# Fitting a minibinder to a Crossiella transcriptional regulator

How can one small protein cover a surface where methionines, alanines and aromatic rings lie among charged side chains and exposed backbone? That is the problem this winged helix-turn-helix transcriptional regulator from Crossiella poses for a 94-residue, three-helix minibinder.

Target: MDEKDWQSMAAAARAMSGVWVPAVLFALSRSNGPLRFKQLVEQVRSADPEHGAPPDGRALYNSTLVQTLQIMERDGLVKREERVRTIPRVVTYELTESARKLIAVMGTVRDWRGLKQEDSPAGRVEWKSWR

Starting binder: PPPPRRRLRRFSRRELRLYISFIRRLIFWIEYIQRQQRRRGAETEEEEEEEERLRRNKAILERILEQLYEARDNDDPEGQQRALEEFAEFLKNV

Predicted starting complex, target first:
Amino acid sequence: MDEKDWQSMAAAARAMSGVWVPAVLFALSRSNGPLRFKQLVEQVRSADPEHGAPPDGRALYNSTLVQTLQIMERDGLVKREERVRTIPRVVTYELTESARKLIAVMGTVRDWRGLKQEDSPAGRVEWKSWR
Amino acid sequence: PPPPRRRLRRFSRRELRLYISFIRRLIFWIEYIQRQQRRRGAETEEEEEEEERLRRNKAILERILEQLYEARDNDDPEGQQRALEEFAEFLKNV
């Protein structure tokens, strides 16, 4: 591995430490194309722990999602596109190939009929154990 | 035994914690998905193949994590680098 490869892996590792990163990954992986920020906020806010939300029940602030997306873009998990000459400006987000590989490693929860068969959240212990 | 002759990268404790956390988070999510699959059960050959793929991915990550823990605990920089190179190759080929 050269230094660029090490930097890329370290970037992915840093991005994956974000509390809302799994929720963003799963929301974008389920979409049929790039999402606008408002669409992504709605999906991430509605996420439960099964869809990557923090199990402690903390609320998502828009500023937190903006910071999360900036880090994910910097670290190569999210591609942000802006159409510069539109009014209003159109900004969309989608997964990079690197992020799709992480999803492939982890697997996905298929979106079956919009209903969850199990309602128990991921336990608090699971969040603490990966620290 | 002869010393290693290739370039050796040293990792700080903070760097090792970062990579360990990353690998553990991947394993955590695989285990979560496996629990959902067990509740639902596999209905098709495609679903059975996905279950096998996740078992394989988890086993590889668990082996790498065990190697990384051992190399960390023994202050073995070559072992640390070897484990992380295997992790990088795994991510490339998934």
């Amino acid at each position: 591995m050269d230094e660029k490869d090490w930097q890329s892996m370290a970037a992915a590792a840093r991005a994956m430490s974000g509390v809302w990163v799994p929720a963003v990954l799963f929301a974008l992986s389920r979409s049929n194309g790039p999402l606008r920020f408002k669409q992504l906020v709605e999906q991430v806010r509605s996420a439960d722990p099964e869809h990557g939300a923090p199990p402690d029940g903390r609320a998502l602030y828009n500023s937190t999602l903006v910071q999360t997306l900036q880090i994910m873009e910097r670290d190569g998990l999210v591609k942000r596109e802006e159409r510069v000459r539109t009014i209003p400006r159109v900004v969309t987000y989608e997964l990079t190939e690197s992020a799709r590989k992480l999803i492939a490693v982890m697997g996905t929860v298929r979106d079956w009929r919009g209903l969850k068969q199990e309602d128990s959240p991921a336990g608090r212990v699971e969040w603490k154990s990966w620290r | 035994p002869p010393p290693p002759r290739r370039r050796l990268r040293r990792f700080s404790r903070r760097e090792l914690r970062l990579y360990i956390s990353f690998i553990r988070r991947l394993i955590f999510w695989i285990e979560y998905i496996q629990r959902q699959q067990r509740r639902r059960g596999a209905e098709t050959e495609e679903e059975e193949e996905e279950e096998e793929r996740l078992r394989r991915n988890k086993a590889i990550l668990e082996r790498i994590l065990e190697q990384l823990y051992e190399a960390r605990d023994n202050d073995d920089p070559e072992g640390q680098q070897r484990a992380l190179e295997e992790f990088a190759e795994f991510l490339k080929n998934v």

All structures and outcomes here are computed, not measured. Each candidate adds mutations to the working design, the best binder so far, and is compared with it.

## The helical face

Problem: Does the binder hold more tightly or more loosely with Y to M at position 19, R to Y at 25 and I to D at 33? Y19 touches target M9, A10 and A13; R25 meets target P22 and hydrogen-bonds to nearby backbone; I33 covers target G107 to V109.

Solution: More loosely, by prediction. The pose shifts: M19 adds target W6, Y25 touches target M16 and P22 without the hydrogen bonds, and D33 keeps only target T108. A short, charged aspartate may cover that stretch poorly.

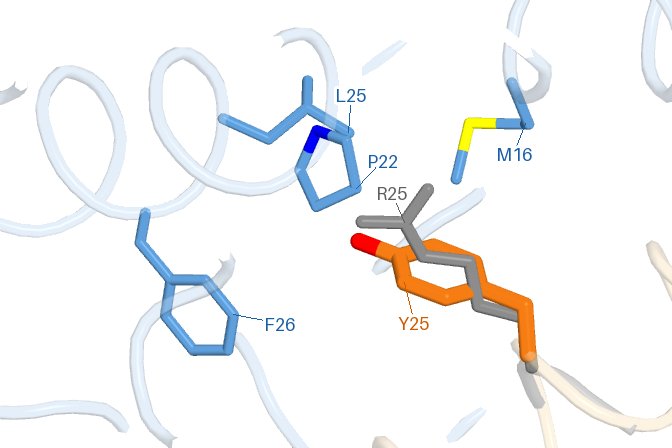
R to Y at position 25 (old side chain gray, new orange) near target M16, P22 and F26 (blue), with the old binder overlaid on the new pose. Each close-up shows one of several predicted models, with close polar atoms joined by dashes; only those that persist from model to model count as bonds in the text.

Problem: What do R to Y at position 53, L to I at 54 and F to Y at 87 do to the interaction? The originals contact target A104, G107 and M9, respectively.

Solution: They greatly loosen the modelled interaction. Both tyrosines keep those partners, but I54 only grazes the target and the pose shifts. The contacts reveal no clear cause.

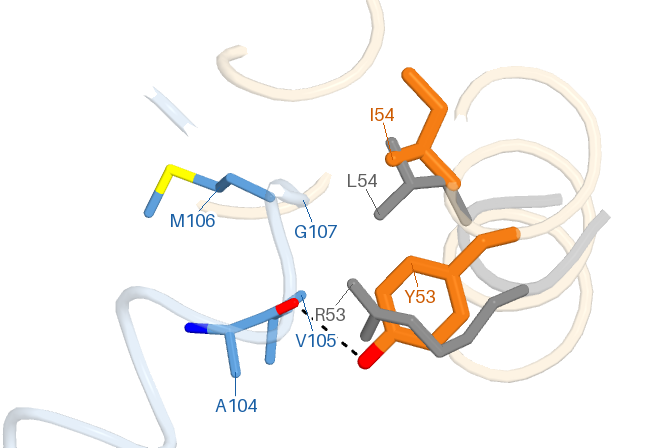
R to Y at position 53 and L to I at 54, beside target A104 to G107.

Problem: How is recognition affected by F to Y at position 22 and F to I at 87? F22 nestles among target A12, A13, M16 and L102; F87 touches target M9.

Solution: Predicted recognition suffers badly, and no reliable pose emerges. Burying a hydroxyl among nonpolar groups may be costly, as may losing the ring at 87.

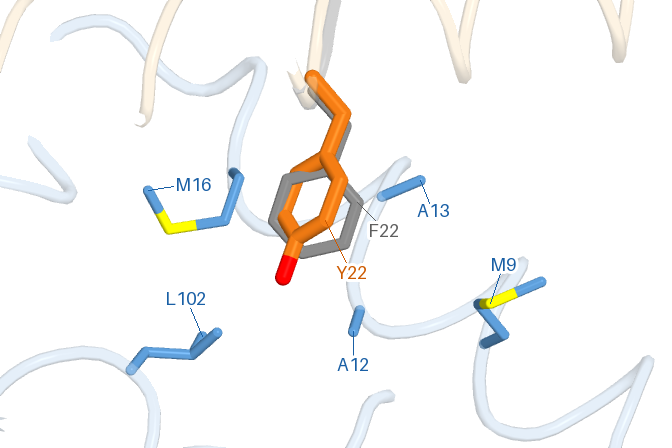
F to Y at position 22, overlaid on the earlier pose, among target A12, A13, M16 and L102.

Problem: Should we expect improvement from A to T at position 88 and L to I at 91? A88 touches target M1 and M9; L91 skims target K101, L102 and V105.

Solution: No meaningful change is expected. T88 keeps both methionines and I91 rests on target L102, suggesting room for modest substitutions.

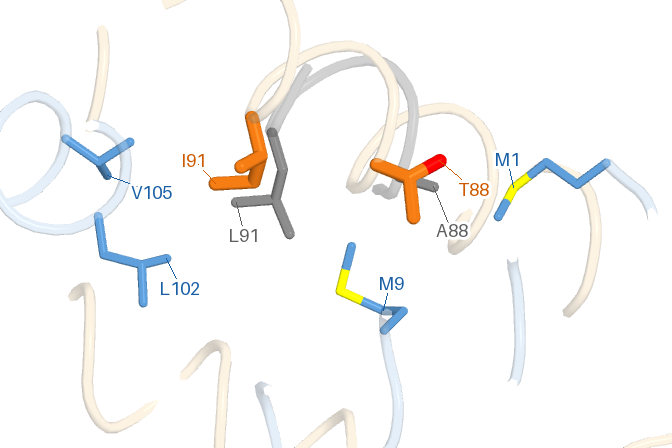
A to T at position 88 and L to I at 91, near target M1, M9 and L102.

## The charged rim and neighbouring patches

Problem: Do R to K at position 35 and R to D at 40 leave binding intact? R35 has no steady partner; R40 touches target W112, near the like-charged target R110.

Solution: Yes, predicted binding is essentially untouched. K35 stays free and D40 meets target R113. Charge at 40 seems to matter little.

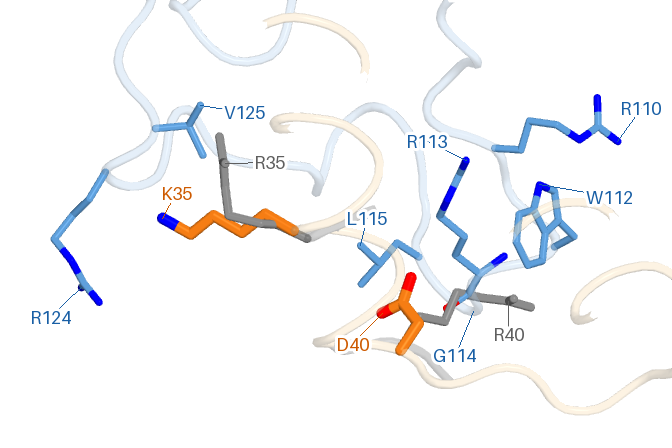
R to D at position 40 and R to K at 35, with target R110, W112 and R113.

Problem: Is binding tighter or looser with S to N at position 21, L to V at 26 and A to E at 88? S21 has no lasting contact, L26 touches target M106, and A88 meets target M1 and M9.

Solution: Far looser, by prediction, with no dependable pose. A carboxylate beside two methionines is one plausible cause.

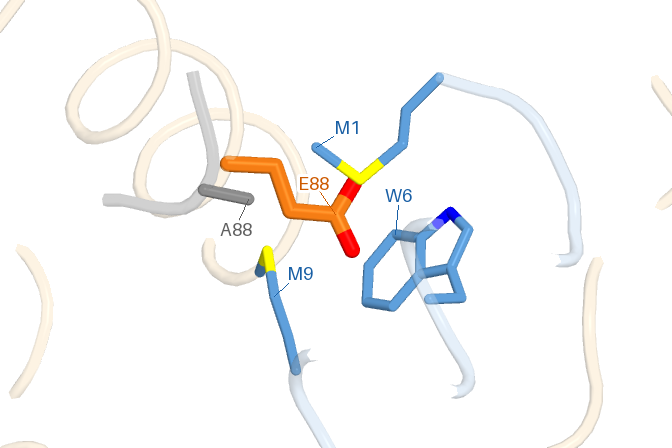
A to E at position 88, near target M1, W6 and M9.

Problem: What happens to the interaction with R to M at position 9, L to R at 61 and F to N at 90? R9, in a loop, forms a salt bridge with target E3 and touches target W6. L61 grazes target V105, on which F90 rests.

Solution: The computed interaction loosens. In a different pose, the binder's M9 meets target K101, A104 and V105, while R61 and N90 lack steady partners. Losing both the salt bridge and nonpolar cover probably contributes.

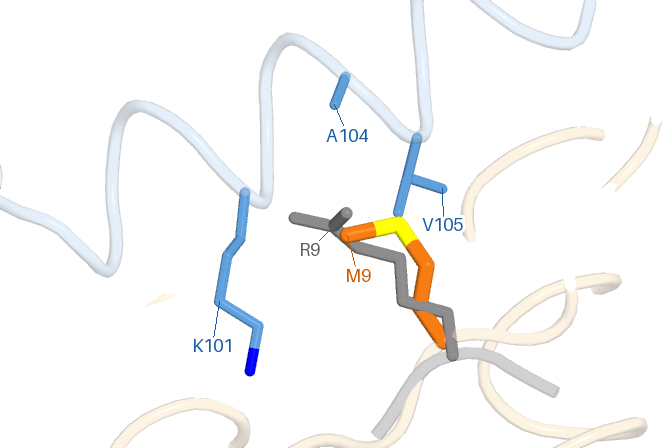
R to M at position 9 near target K101, A104 and V105, with the old binder overlaid on the new pose.

Problem: How does recognition respond to L to T at position 18 and L to V at 26? L18 lies against target A13 and R14, L26 against target M106.

Solution: Predicted recognition suffers. Both keep their partners, but the pose shifts, perhaps because shorter, beta-branched side chains fill the space and support helix 1 less well.

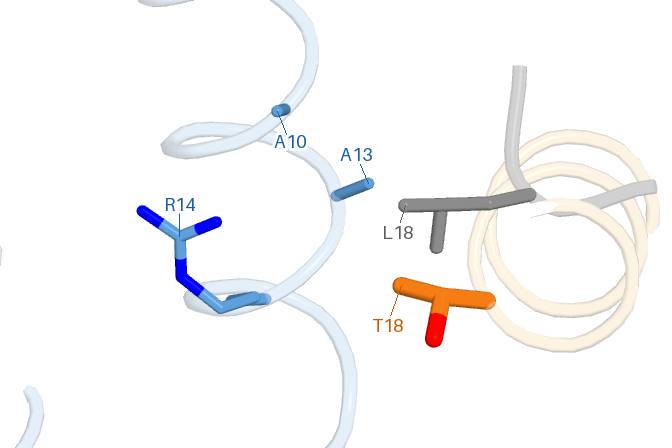
L to T at position 18, beside target A10, A13 and R14.

Problem: Would R to T at position 40 and K to E at 92 improve the binder? R40 sits by target R110 and W112; K92's backbone hydrogen-bonds to target K101.

Solution: No, expect much the same binding. T40 brushes target R110, and E92 keeps the hydrogen bond, presumably because it needs no particular side chain.

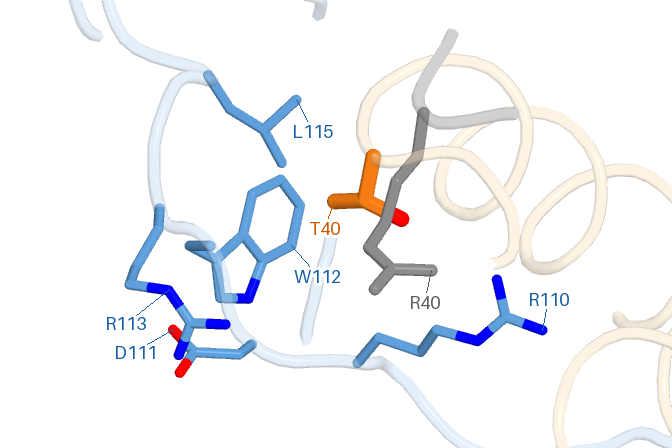
R to T at position 40, near target R110 to R113.

Problem: Does binding survive L to I at position 18 and F to D at 22? L18 touches target A13 and R14; F22 sits among target A12, A13, M16 and L102.

Solution: No, predicted binding is severely impaired, and the binder cannot be placed with confidence. As with tyrosine, a polar group at 22 probably suits these surroundings poorly, though neither mutation is tested alone.

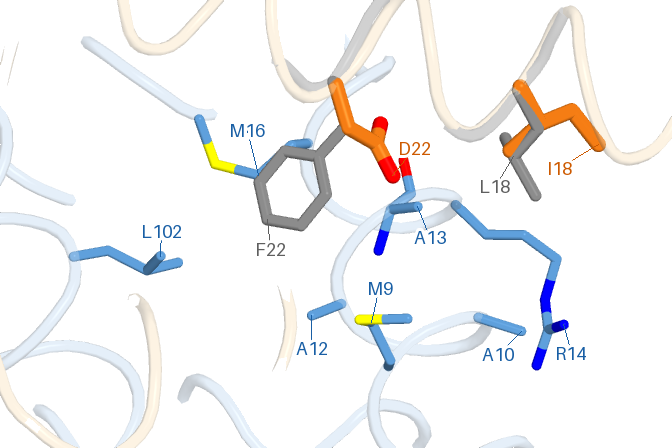
F to D at position 22 and L to I at 18, overlaid on the earlier pose, near target A13, R14, M16 and L102.

Problem: Do R to M at position 35 and E to K at 47 tighten or loosen the hold? R35 has no regular partner; E47 forms a salt bridge with target R110.

Solution: The modelled hold loosens. Neither new residue finds a steady contact, and helix 2 loses hydrogen bonds to the backbone of target A104 and V105. The charge reversal may unsettle that helix.

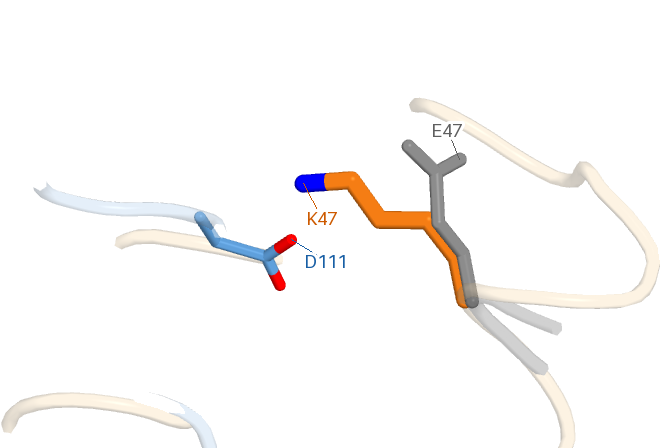
E to K at position 47 near target D111, with the old binder overlaid on the new pose.

## Around the target's N-terminus

Problem: What do Y to H at position 19, L to V at 54 and L to K at 84 do to the interaction? Y19 covers target M9, A10 and A13; L54 touches target G107; L84 meets target W6.

Solution: They are predicted to loosen it greatly. In a shifted pose, H19 and K84 touch target W6, V54 makes scant contact, and binder R9 and F11 lose their partners. More polar neighbours may disrupt packing around the tryptophan.

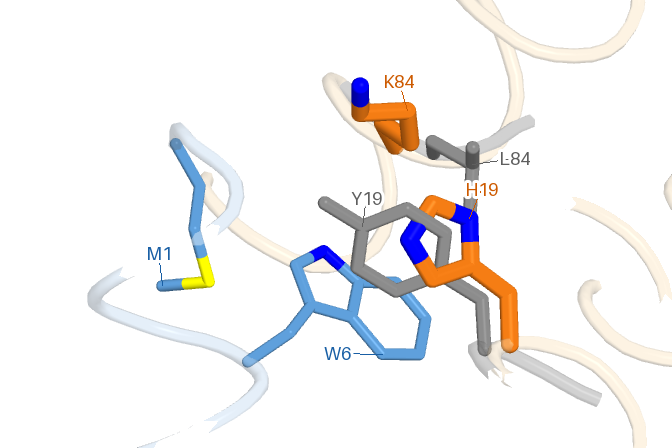
Y to H at position 19 and L to K at 84 near target M1 and W6, with the old binder overlaid on the new pose.

Problem: How does recognition fare with F to Y at position 11, A to V at 88 and F to V at 90? F11 touches target W6, A88 target M1 and M9, and F90 target V105.

Solution: Computed recognition suffers greatly. The pose shifts: Y11 keeps its partner, V88 adds target D5, and V90 loses contact. Valine may be too short at 90.

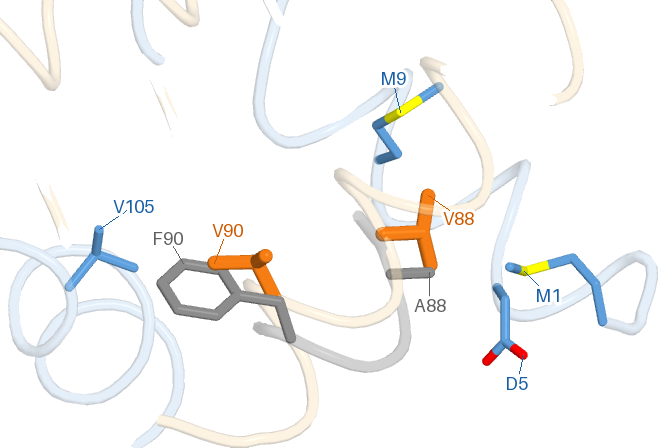
A to V at position 88 and F to V at 90, with target M1, D5, M9 and V105.

Problem: Should we expect gains from L to R at position 84, A to R at 88 and L to K at 91? L84 touches target W6, A88 meets target M1 and M9, and L91 skims target K101, L102 and V105.

Solution: No, expect a steep decline, with no trustworthy pose. Three long, positive side chains probably spoil the nonpolar face of helix 3.

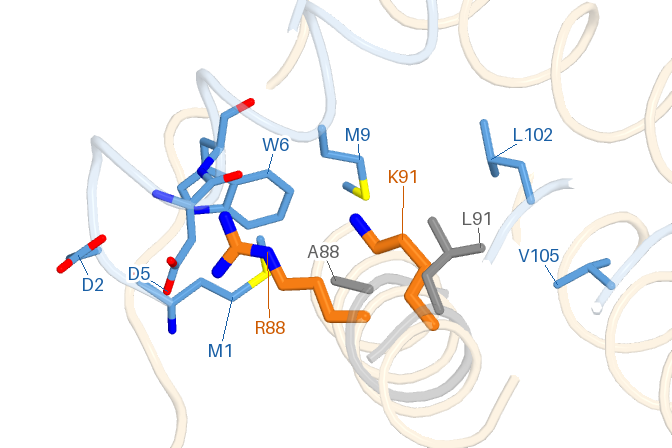
A to R at position 88 and L to K at 91, overlaid on the earlier pose, near target M1, W6, M9 and L102.

## The far half of helix 1

Problem: Is binding preserved with R to T at position 25, I to F at 33 and N to S at 93? R25 meets target P22 and the backbone of target M16 and G18; I33 covers target G107 to V109; N93 has no steady partner.

Solution: Yes, and predicted binding improves, so all three mutations enter the working design. F33 keeps the old contacts and adds target F26 and M106, T25 touches target W130, and S93 stays free. The ring's wider reach is a likely contributor, though its effect is not isolated.

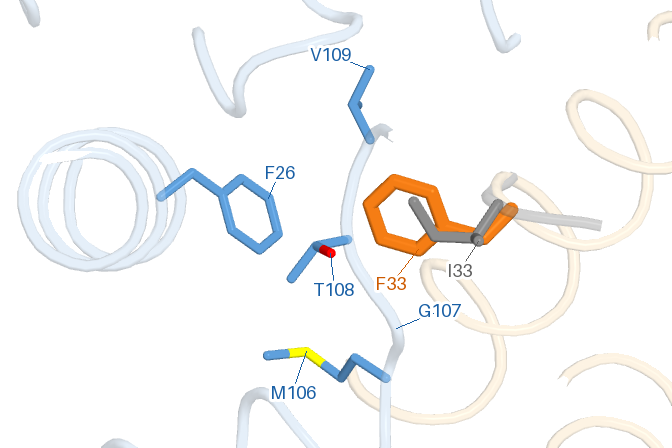
I to F at position 33, against target F26 and M106 to V109.

Problem: Does this working design bind more tightly or more loosely with Y to R at position 32 and Q to F at 36? Y32 rests on target E50; Q36 has no stable contact.

Solution: More tightly, by prediction, and both mutations are kept. R32 only brushes target P49 and E50, F36 lies against target D111, and binder R39 gains a salt bridge with target E50. Added packing and charge pairing may both help.

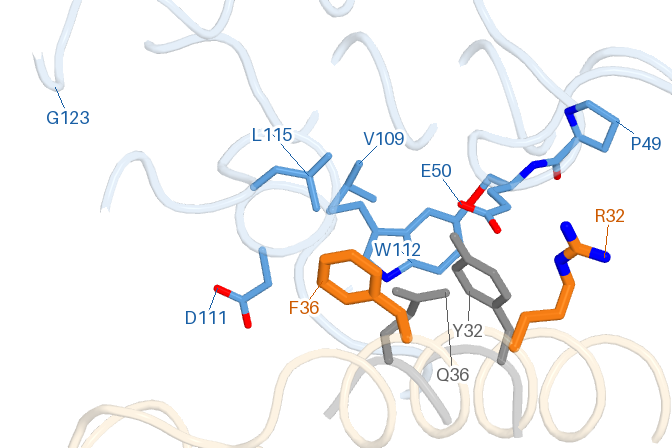
Y to R at position 32 and Q to F at 36, near target P49, E50 and D111.

## The whole interface

The best design carries T25, R32, F33, F36 and S93, and is predicted to bind far better than the start, with a confidently modelled interface.

Its sequence: PPPPRRRLRRFSRRELRLYISFIRTLIFWIERFQRFQRRRGAETEEEEEEEERLRRNKAILERILEQLYEARDNDDPEGQQRALEEFAEFLKSV

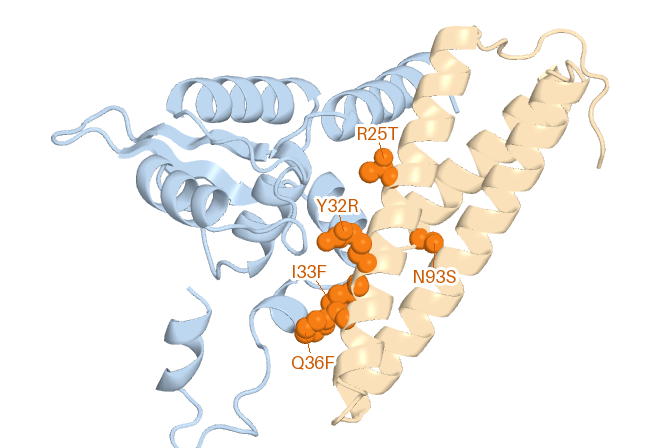
The final complex, with the target pale blue, the binder pale orange and the mutated side chains as orange spheres.

The predictions favor a broad, mostly nonpolar binder face. On helix 1, that means leucine at 18, tyrosine at 19, phenylalanine at 22 between target M16 and L102, and L26, W29 and I30 around target M106. Further along, they favor phenylalanines at 33 and 36, near target G107 to D111, although each arrives with other mutations. On helix 3, they favor L84 against target W6, F87 and a small, uncharged residue at 88 against target M9, and F90 over target V105.

At the rim, binder R9 and R39 pair with target E3 and E50, while binder positions 40 and 92 tolerate the changes tried. The predictions disfavor combinations that put polar groups at 22, add charge at 33, 84, 88 or 91, reverse the charge at 47, or shorten the side chains at 18, 26 or 90.